# Side-chain swaps in a minibinder against a cupin domain protein

The target is a Cupin 2 conserved barrel domain-containing protein.

Target sequence: METKDLRDLVRFAEEGPRHGTVFESAHLWSEVVCLDRAQELGPIADPDSDGLCLLLAGQVAVQVGRGRRRLGQWGTVLVPAGSELTIRNASIEPAVILLVAAPPPTPRPISE

Starting minibinder sequence: SERMPADFDIKTLAIYILLGADPEKAKRRFRRIAERFRGEDRRIVDEHLREYERLVRAGASSEEYQALAHRLLAAIRALEEAGR

Backbone model:
Amino acid sequence: METKDLRDLVRFAEEGPRHGTVFESAHLWSEVVCLDRAQELGPIADPDSDGLCLLLAGQVAVQVGRGRRRLGQWGTVLVPAGSELTIRNASIEPAVILLVAAPPPTPRPISE
Amino acid sequence: SERMPADFDIKTLAIYILLGADPEKAKRRFRRIAERFRGEDRRIVDEHLREYERLVRAGASSEEYQALAHRLLAAIRALEEAGR
């Protein structure tokens, strides 16, 4: 049995978003992403994987495809396969996000 | 460039508290991180540590811990801005 406390993965850096792997298996990938003020993740997409984005702390602006929402703590959004995800921390407070994807996505971000 | 890694450790601690950390465990982390600050920065961090210690002794509510964590984040942001 594998367990982790996600709080142990929380890190922030001035250089940019910090990533911490939670679990990766043949069928599931997951990580914690930490965004300090003004930092952002994406745009990213995977043609074959559905994603779940869960906000653990802070507030963010999320875009999935053409849809836009603000998420606060415990807010979630589904990222359908092929949809582009962007997450931006426009708040002054740090944000912590759990990302889960199934199947595991291609490790590269979207190319222009 | 980051010149004060302790600033990011204290942000991590504040988020740890906001996420419902065990108060005694968070208090020990807070003490260790506070020791890495010097001068006026140390005074400000110690002020918040003393407040946190009072809340722990009082068996404070989640809202009280969260309010302190938000004040701590604001104080650290103010120090970052003054150091620029």

All structures and binding effects described here are computed predictions, not laboratory measurements.

1. The starting sequence serves as the first working design. F8L shortens Phe8, in the binder's first helix, whose ring lies against target loop residues Phe12, Ala13 and Glu14. The prediction for F8L: no change in binding. Leucine keeps the contact with target Phe12 and gives up the other two, which suggests that they contribute little. The working design keeps Phe8.

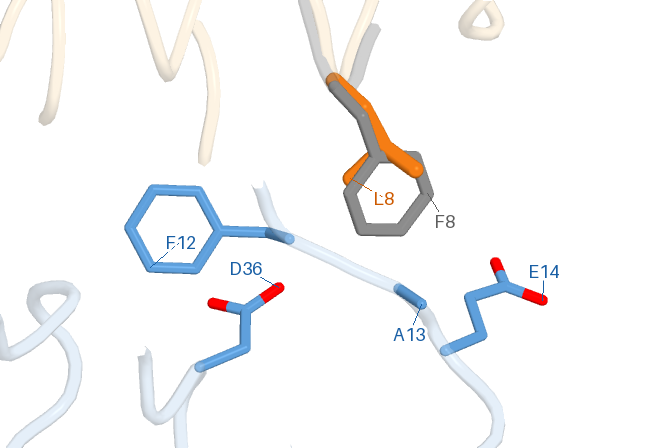
The F8L swap beside target Phe12, Ala13, Glu14 and Asp36, with the old side chain in gray, the new one in orange and target residues in blue. Each close-up shows one of several predicted models, with close polar atoms joined by dashes; the text follows the consensus of the predictions, so the two can differ.

2. F8Y adds a hydroxyl to the same binder ring, next to target Phe12, Ala13 and Glu14. One would expect this variant to bind the target about as tightly as the working design does. Tyrosine preserves the packing and adds a hydrogen bond to the backbone of target Glu14. That bond may only repay the cost of taking the two groups out of water. The swap is not kept.

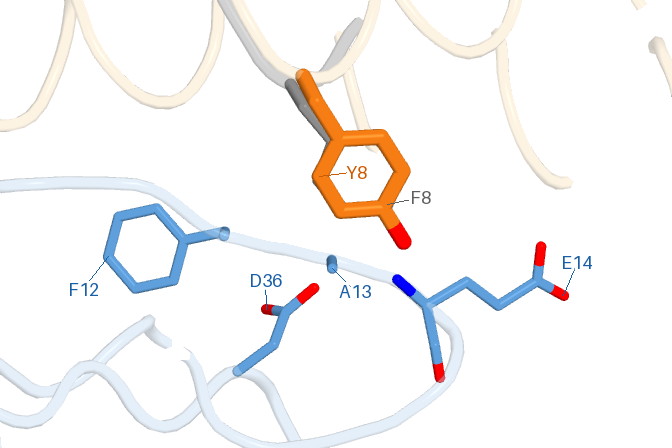
The F8Y swap with target Phe12, Ala13, Glu14 and Asp36.

3. K11I puts a branched, uncharged side chain in place of Lys11, a first-helix binder residue that forms a salt bridge with target Asp36. The swap likely makes the design a looser binder. The variant cannot be placed on the target with confidence, so its contacts are unknown. A reasonable inference is that target Asp36 has lost its charged partner and faces a nonpolar group instead. Lys11 stays.

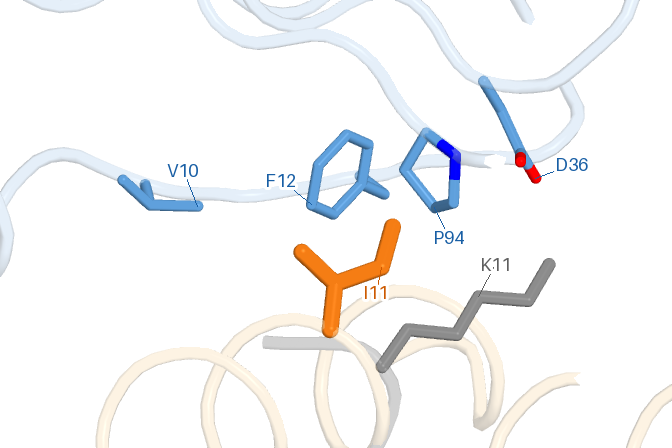
The K11I variant laid onto the working design's pose, with target Val10, Phe12, Asp36 and Pro94.

4. A21M lengthens Ala21, which sits in the loop after the binder's first helix and only grazes target Arg7. What A21M produces, in the model, is weaker binding. No dependable arrangement of the complex emerges. The loop may lack room for a long side chain so near the target, though there are no contacts to confirm this. The working design keeps its alanine.

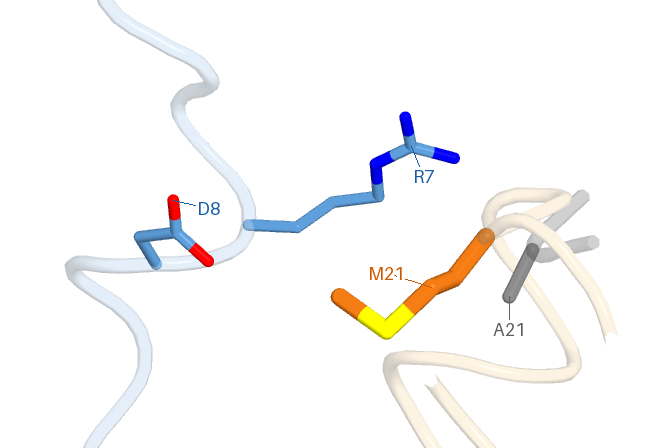
The A21M swap near target Arg7 and Asp8.

5. Y16P places proline in the binder's first helix, where Tyr16 rests against target Arg7. The expected result: a worse binder. The model does not settle on a bound structure. Proline lacks the amide hydrogen that helical hydrogen bonding needs, so the cause may be a distorted helix, and the result says little about the value of the tyrosine ring. The swap is set aside.

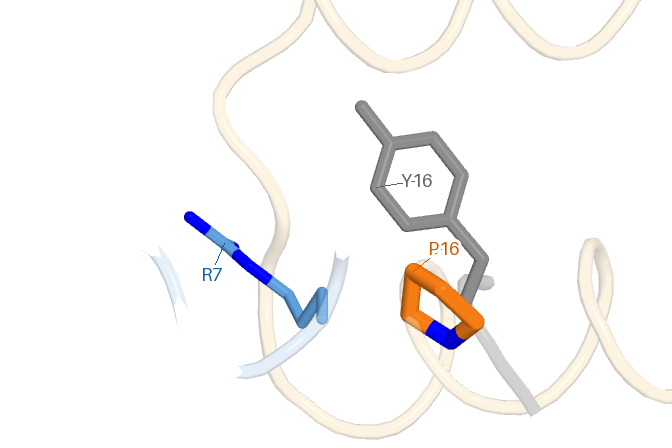
The Y16P swap next to target Arg7.

6. K11F replaces binder Lys11, the salt-bridge partner of target Asp36, with an aromatic residue. One would expect this variant to bind more weakly than the working design. Its position on the target is uncertain. Two nonpolar side chains of different shapes now give the same result here, which points to the missing positive charge as the shared cause. Lys11 is retained.

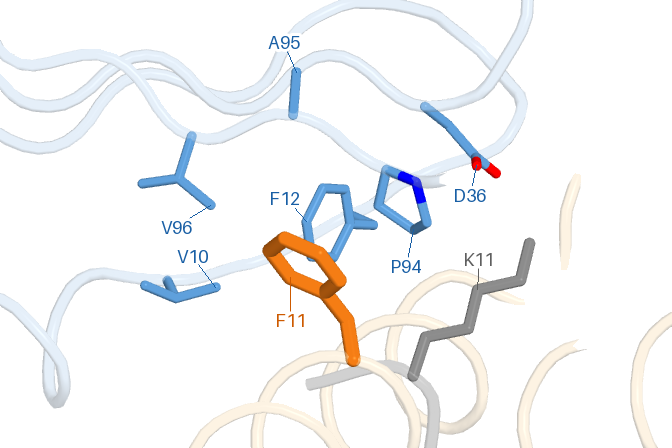
The K11F variant laid onto the working design's pose, with target Val10, Phe12, Asp36, Pro94, Ala95 and Val96.

7. T12F enlarges Thr12, which lies in the binder's first helix against target Val10. Relative to the working design, T12F likely gives a looser binder. No reliable complex is predicted. Although a ring could suit a hydrophobic neighbor such as valine, it probably needs more space than exists between this helix and the target loop. The swap is dropped.

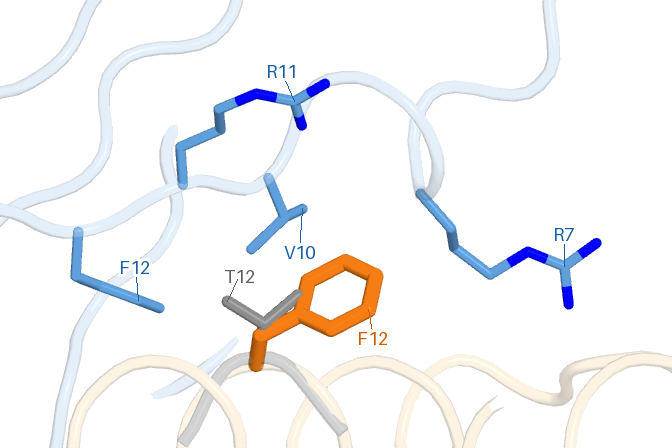
The T12F swap among target Arg7, Val10, Arg11 and Phe12.

8. T12D exchanges the same binder threonine, beside target Val10, for a negatively charged residue of similar size. What T12D is predicted to produce is weaker binding. Again the model offers no trustworthy placement. Burying a carboxylate against a nonpolar surface is costly, and that is a plausible explanation here. The working design is unchanged.

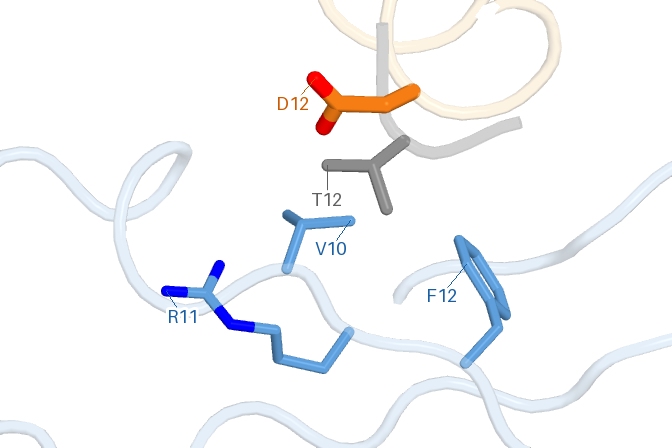
The T12D swap with target Val10, Arg11 and Phe12.

9. T12A trims binder Thr12, the neighbor of target Val10, to a single methyl group. The prediction for T12A: a far better binder. Ala12 lies against both Val10 and Phe12 of the target. Elsewhere, Lys25 in the binder's second helix gains a salt bridge with target Asp8, while binder Leu19 loses contact with target Leu56. A small, nonpolar side chain probably lets the helix sit closer to the target loop, and alanine also favors a helix more than threonine does. This variant becomes the working design.

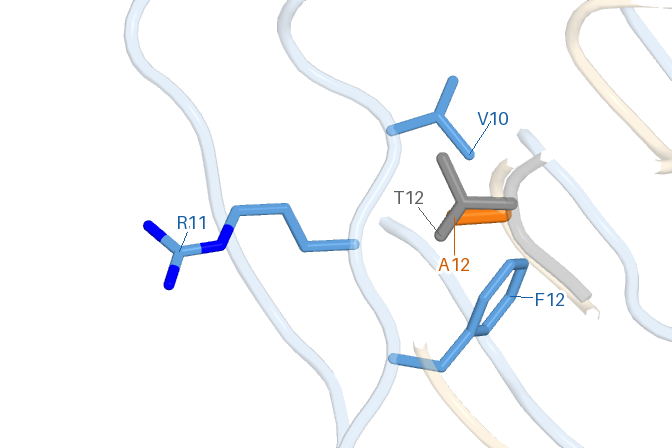
The T12A swap with target Val10, Arg11 and Phe12.

10. I15V removes one carbon from Ile15, a first-helix binder residue that nestles among target Val10, Phe12, Ala57 and Pro94. One would expect the I15V variant to hold the target more weakly than the working design does. Valine still meets target Val10, Phe12 and Pro94 but no longer reaches Ala57, and binder Lys11 loses its packing against target Phe12. The shorter side chain seems to leave this hydrophobic patch incompletely covered. Ile15 stays.

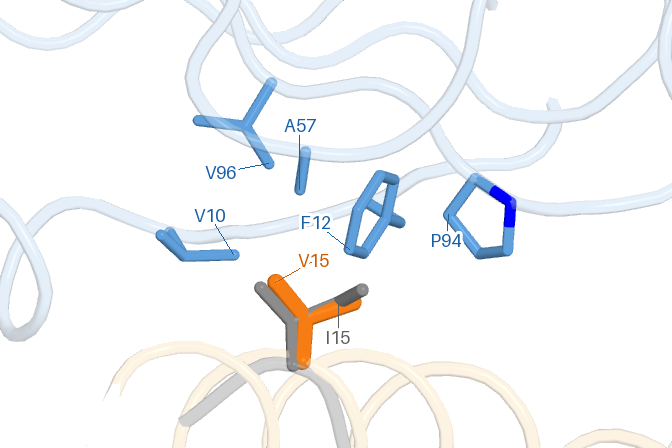
The I15V swap among target Val10, Phe12, Ala57, Pro94 and Val96.

11. A12I puts a larger, branched side chain where binder Ala12 touches target Val10 and Phe12. This likely makes the design a much looser binder. The variant has no well-defined bound position. Since isoleucine is nonpolar like alanine, bulk and branching are the probable cause, in line with the poorer showing of threonine and phenylalanine at this site. Ala12 is retained.

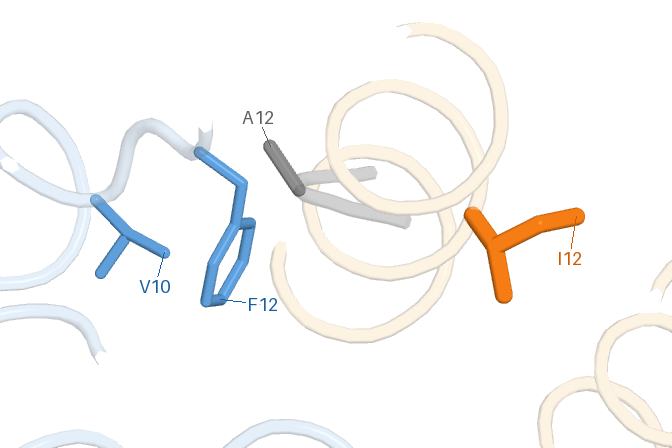
The A12I variant laid onto the working design's pose, with target Val10 and Phe12.

12. G20I adds a side chain to Gly20, the binder loop residue just past the first helix, whose backbone forms a hydrogen bond with target Arg7. What G20I produces, by prediction, is much weaker binding. The complex cannot be modelled with confidence. Glycine at the end of a helix often takes backbone angles that isoleucine tolerates poorly, so the swap may deform the turn that presents this hydrogen bond. Gly20 stays.

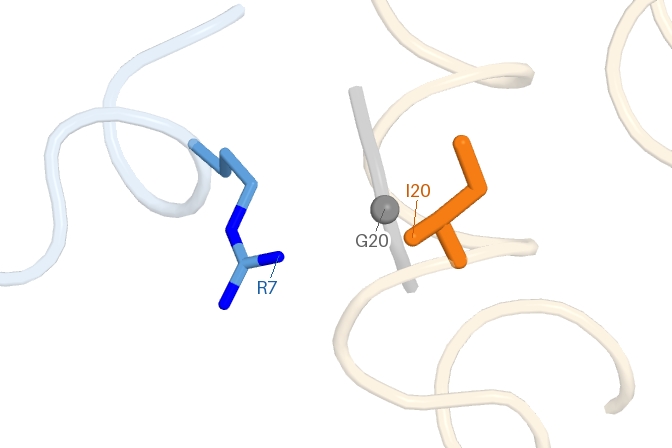
The G20I variant laid onto the working design's pose, with target Arg7.

13. Y16A removes the ring of binder Tyr16, which leans on target Arg7. The computed result: a better binder. Ala16 hardly reaches target Arg7, but contacts shift elsewhere. Binder Leu19 now meets target Ala57, and in the binder's fourth helix Arg77 gains a salt bridge with target Glu93 as His70 loses its hydrogen bond to that residue. Alanine, unlike proline, removes bulk while supporting the helix, which may let the binder settle into a better fit. Y16A joins T12A in the working design.

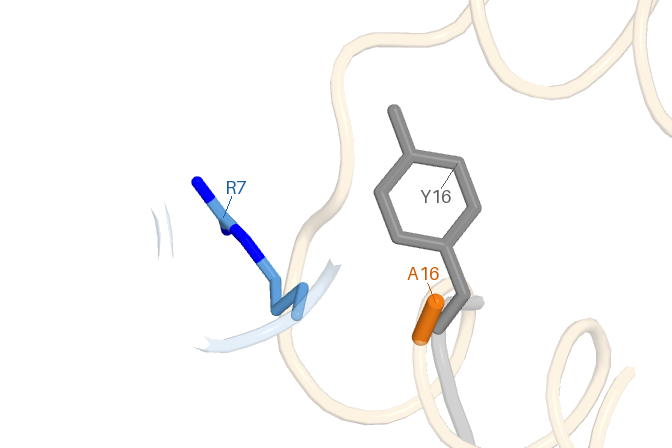
The Y16A swap next to target Arg7.

14. L19F enlarges Leu19, at the end of the binder's first helix, which touches target Arg7 and Ala57 and forms a backbone hydrogen bond with that arginine. One would expect this variant to bind far more weakly than the working design. Phenylalanine keeps these interactions and also reaches target Leu56 and Gln73, but binder Ile15 loses contact with target Pro94. The ring may wedge the helix away from the hydrophobic patch, so that its added contacts come at the expense of a better seating. The swap is not kept.

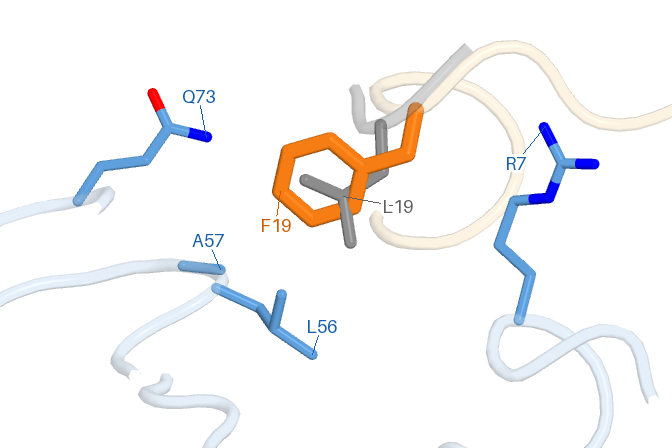
The L19F swap among target Arg7, Leu56, Ala57 and Gln73.

15. D7L replaces Asp7, an acidic residue early in the binder's first helix that has no lasting contact with the target. D7L likely makes the design a tighter binder. Leucine has no lasting contact either, so the interface does not explain the gain. An indirect effect on the binder's fold or overall charge is possible. The working design now carries D7L+T12A+Y16A.

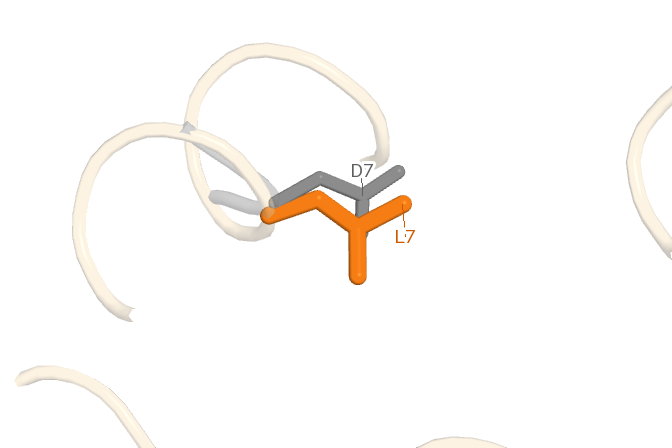
The D7L swap, with no target residue close enough to be drawn.

16. E80D shortens Glu80, in the binder's fourth helix, whose negative charge sits near that of target Asp36. What E80D produces, in the model, is essentially unaltered binding. Asp80 makes no persistent contact with the target. Separating the like charges brings no evident benefit, perhaps because water already screens their repulsion. Glu80 stays.

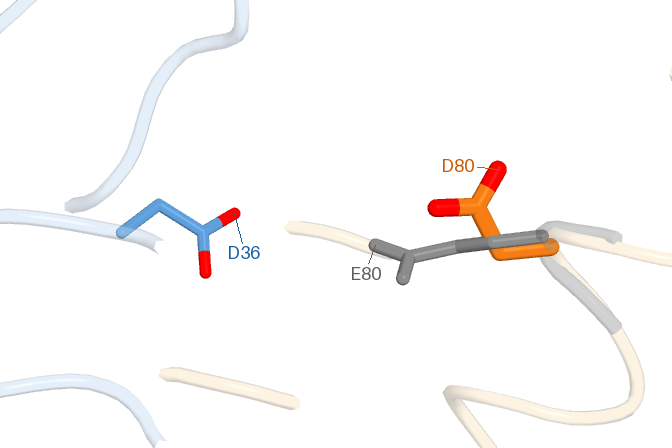
The E80D swap near target Asp36.

17. R77L removes the charge of Arg77 in the binder's fourth helix, whose only steady contact in the current working design is packing against target Ile92. The prediction for R77L: no real change in binding. Leucine lies against target Ile92 and Glu93, while binder Leu19 loses contact with target Ala57. The charge appears dispensable, possibly because leucine can stand in for the hydrocarbon part of arginine. The working design keeps Arg77.

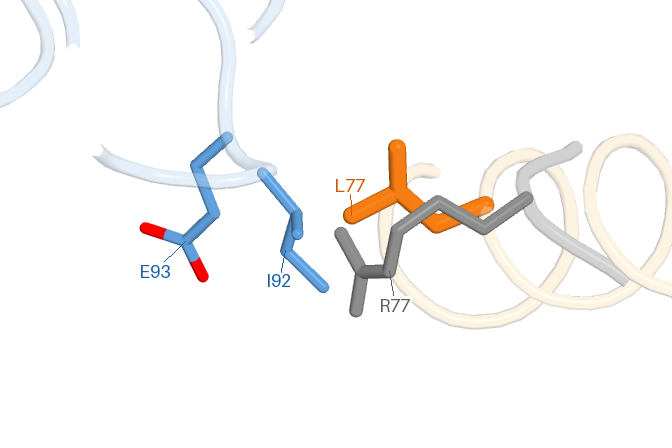
The R77L swap beside target Ile92 and Glu93.

18. L19Y puts tyrosine in place of binder Leu19, which rests on target Arg7 and Ala57 and bonds to that arginine through its backbone. One would expect this variant to bind more weakly than the working design. Tyrosine keeps the hydrogen bond and the contact with target Ala57 and reaches target Gln73, but its packing against Arg7 is gone. Binder Leu73 also parts from target Pro94. As with phenylalanine, a ring here seems to shift the binder at the cost of packing on that proline. Leu19 stays.

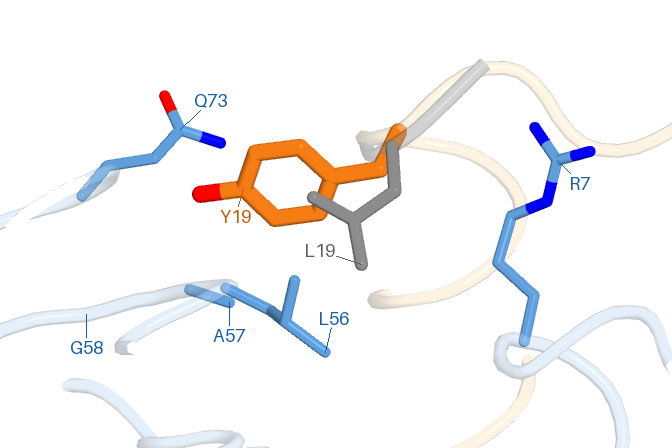
The L19Y swap among target Arg7, Leu56, Ala57, Gly58 and Gln73.

The best design of the series is D7L+T12A+Y16A. It is predicted to bind far better than the starting sequence, and its interface is modelled with confidence.

Final minibinder sequence: SERMPALFDIKALAIAILLGADPEKAKRRFRRIAERFRGEDRRIVDEHLREYERLVRAGASSEEYQALAHRLLAAIRALEEAGR

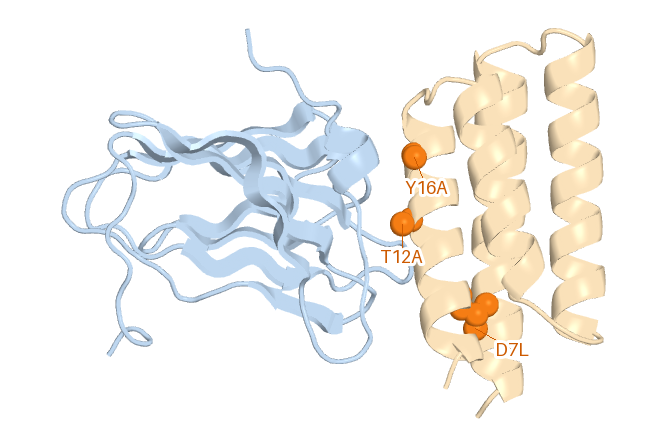
The whole final complex, with the target in pale blue, the binder in pale orange and the side chains changed by D7L+T12A+Y16A as orange spheres.

Against this target, the predictions favor a binder whose first helix fits closely onto the hydrophobic patch formed by target Val10, Phe12 and Pro94. Binder position 12 does best with a very small, nonpolar side chain: alanine is far ahead of threonine, and aspartate, isoleucine and phenylalanine all fare poorly. Binder position 15 prefers the reach of isoleucine to that of valine, and position 16 prefers alanine to tyrosine. At binder position 19, leucine is favored over aromatic rings, even one that touches more of the target.

Around this core, the predictions favor keeping binder Lys11 opposite target Asp36, and keeping the small binder residues Gly20 and Ala21 in the turn beside target Arg7, which bonds to the backbone of binder Leu19 and Gly20. Binder Lys25 pairs with target Asp8 and binder Leu73 rests on target Pro94, though no swap tests either directly. Binder position 8 accepts phenylalanine, tyrosine or leucine, all of which reach target Phe12, and positions 77 and 80 tolerate the swaps tried. Leucine is favored over aspartate at binder position 7, for reasons the contacts do not reveal. The binder changes to avoid, by these predictions, are added bulk at positions 12, 19, 20 and 21, a shorter side chain at 15, proline at 16, and a nonpolar replacement for Lys11.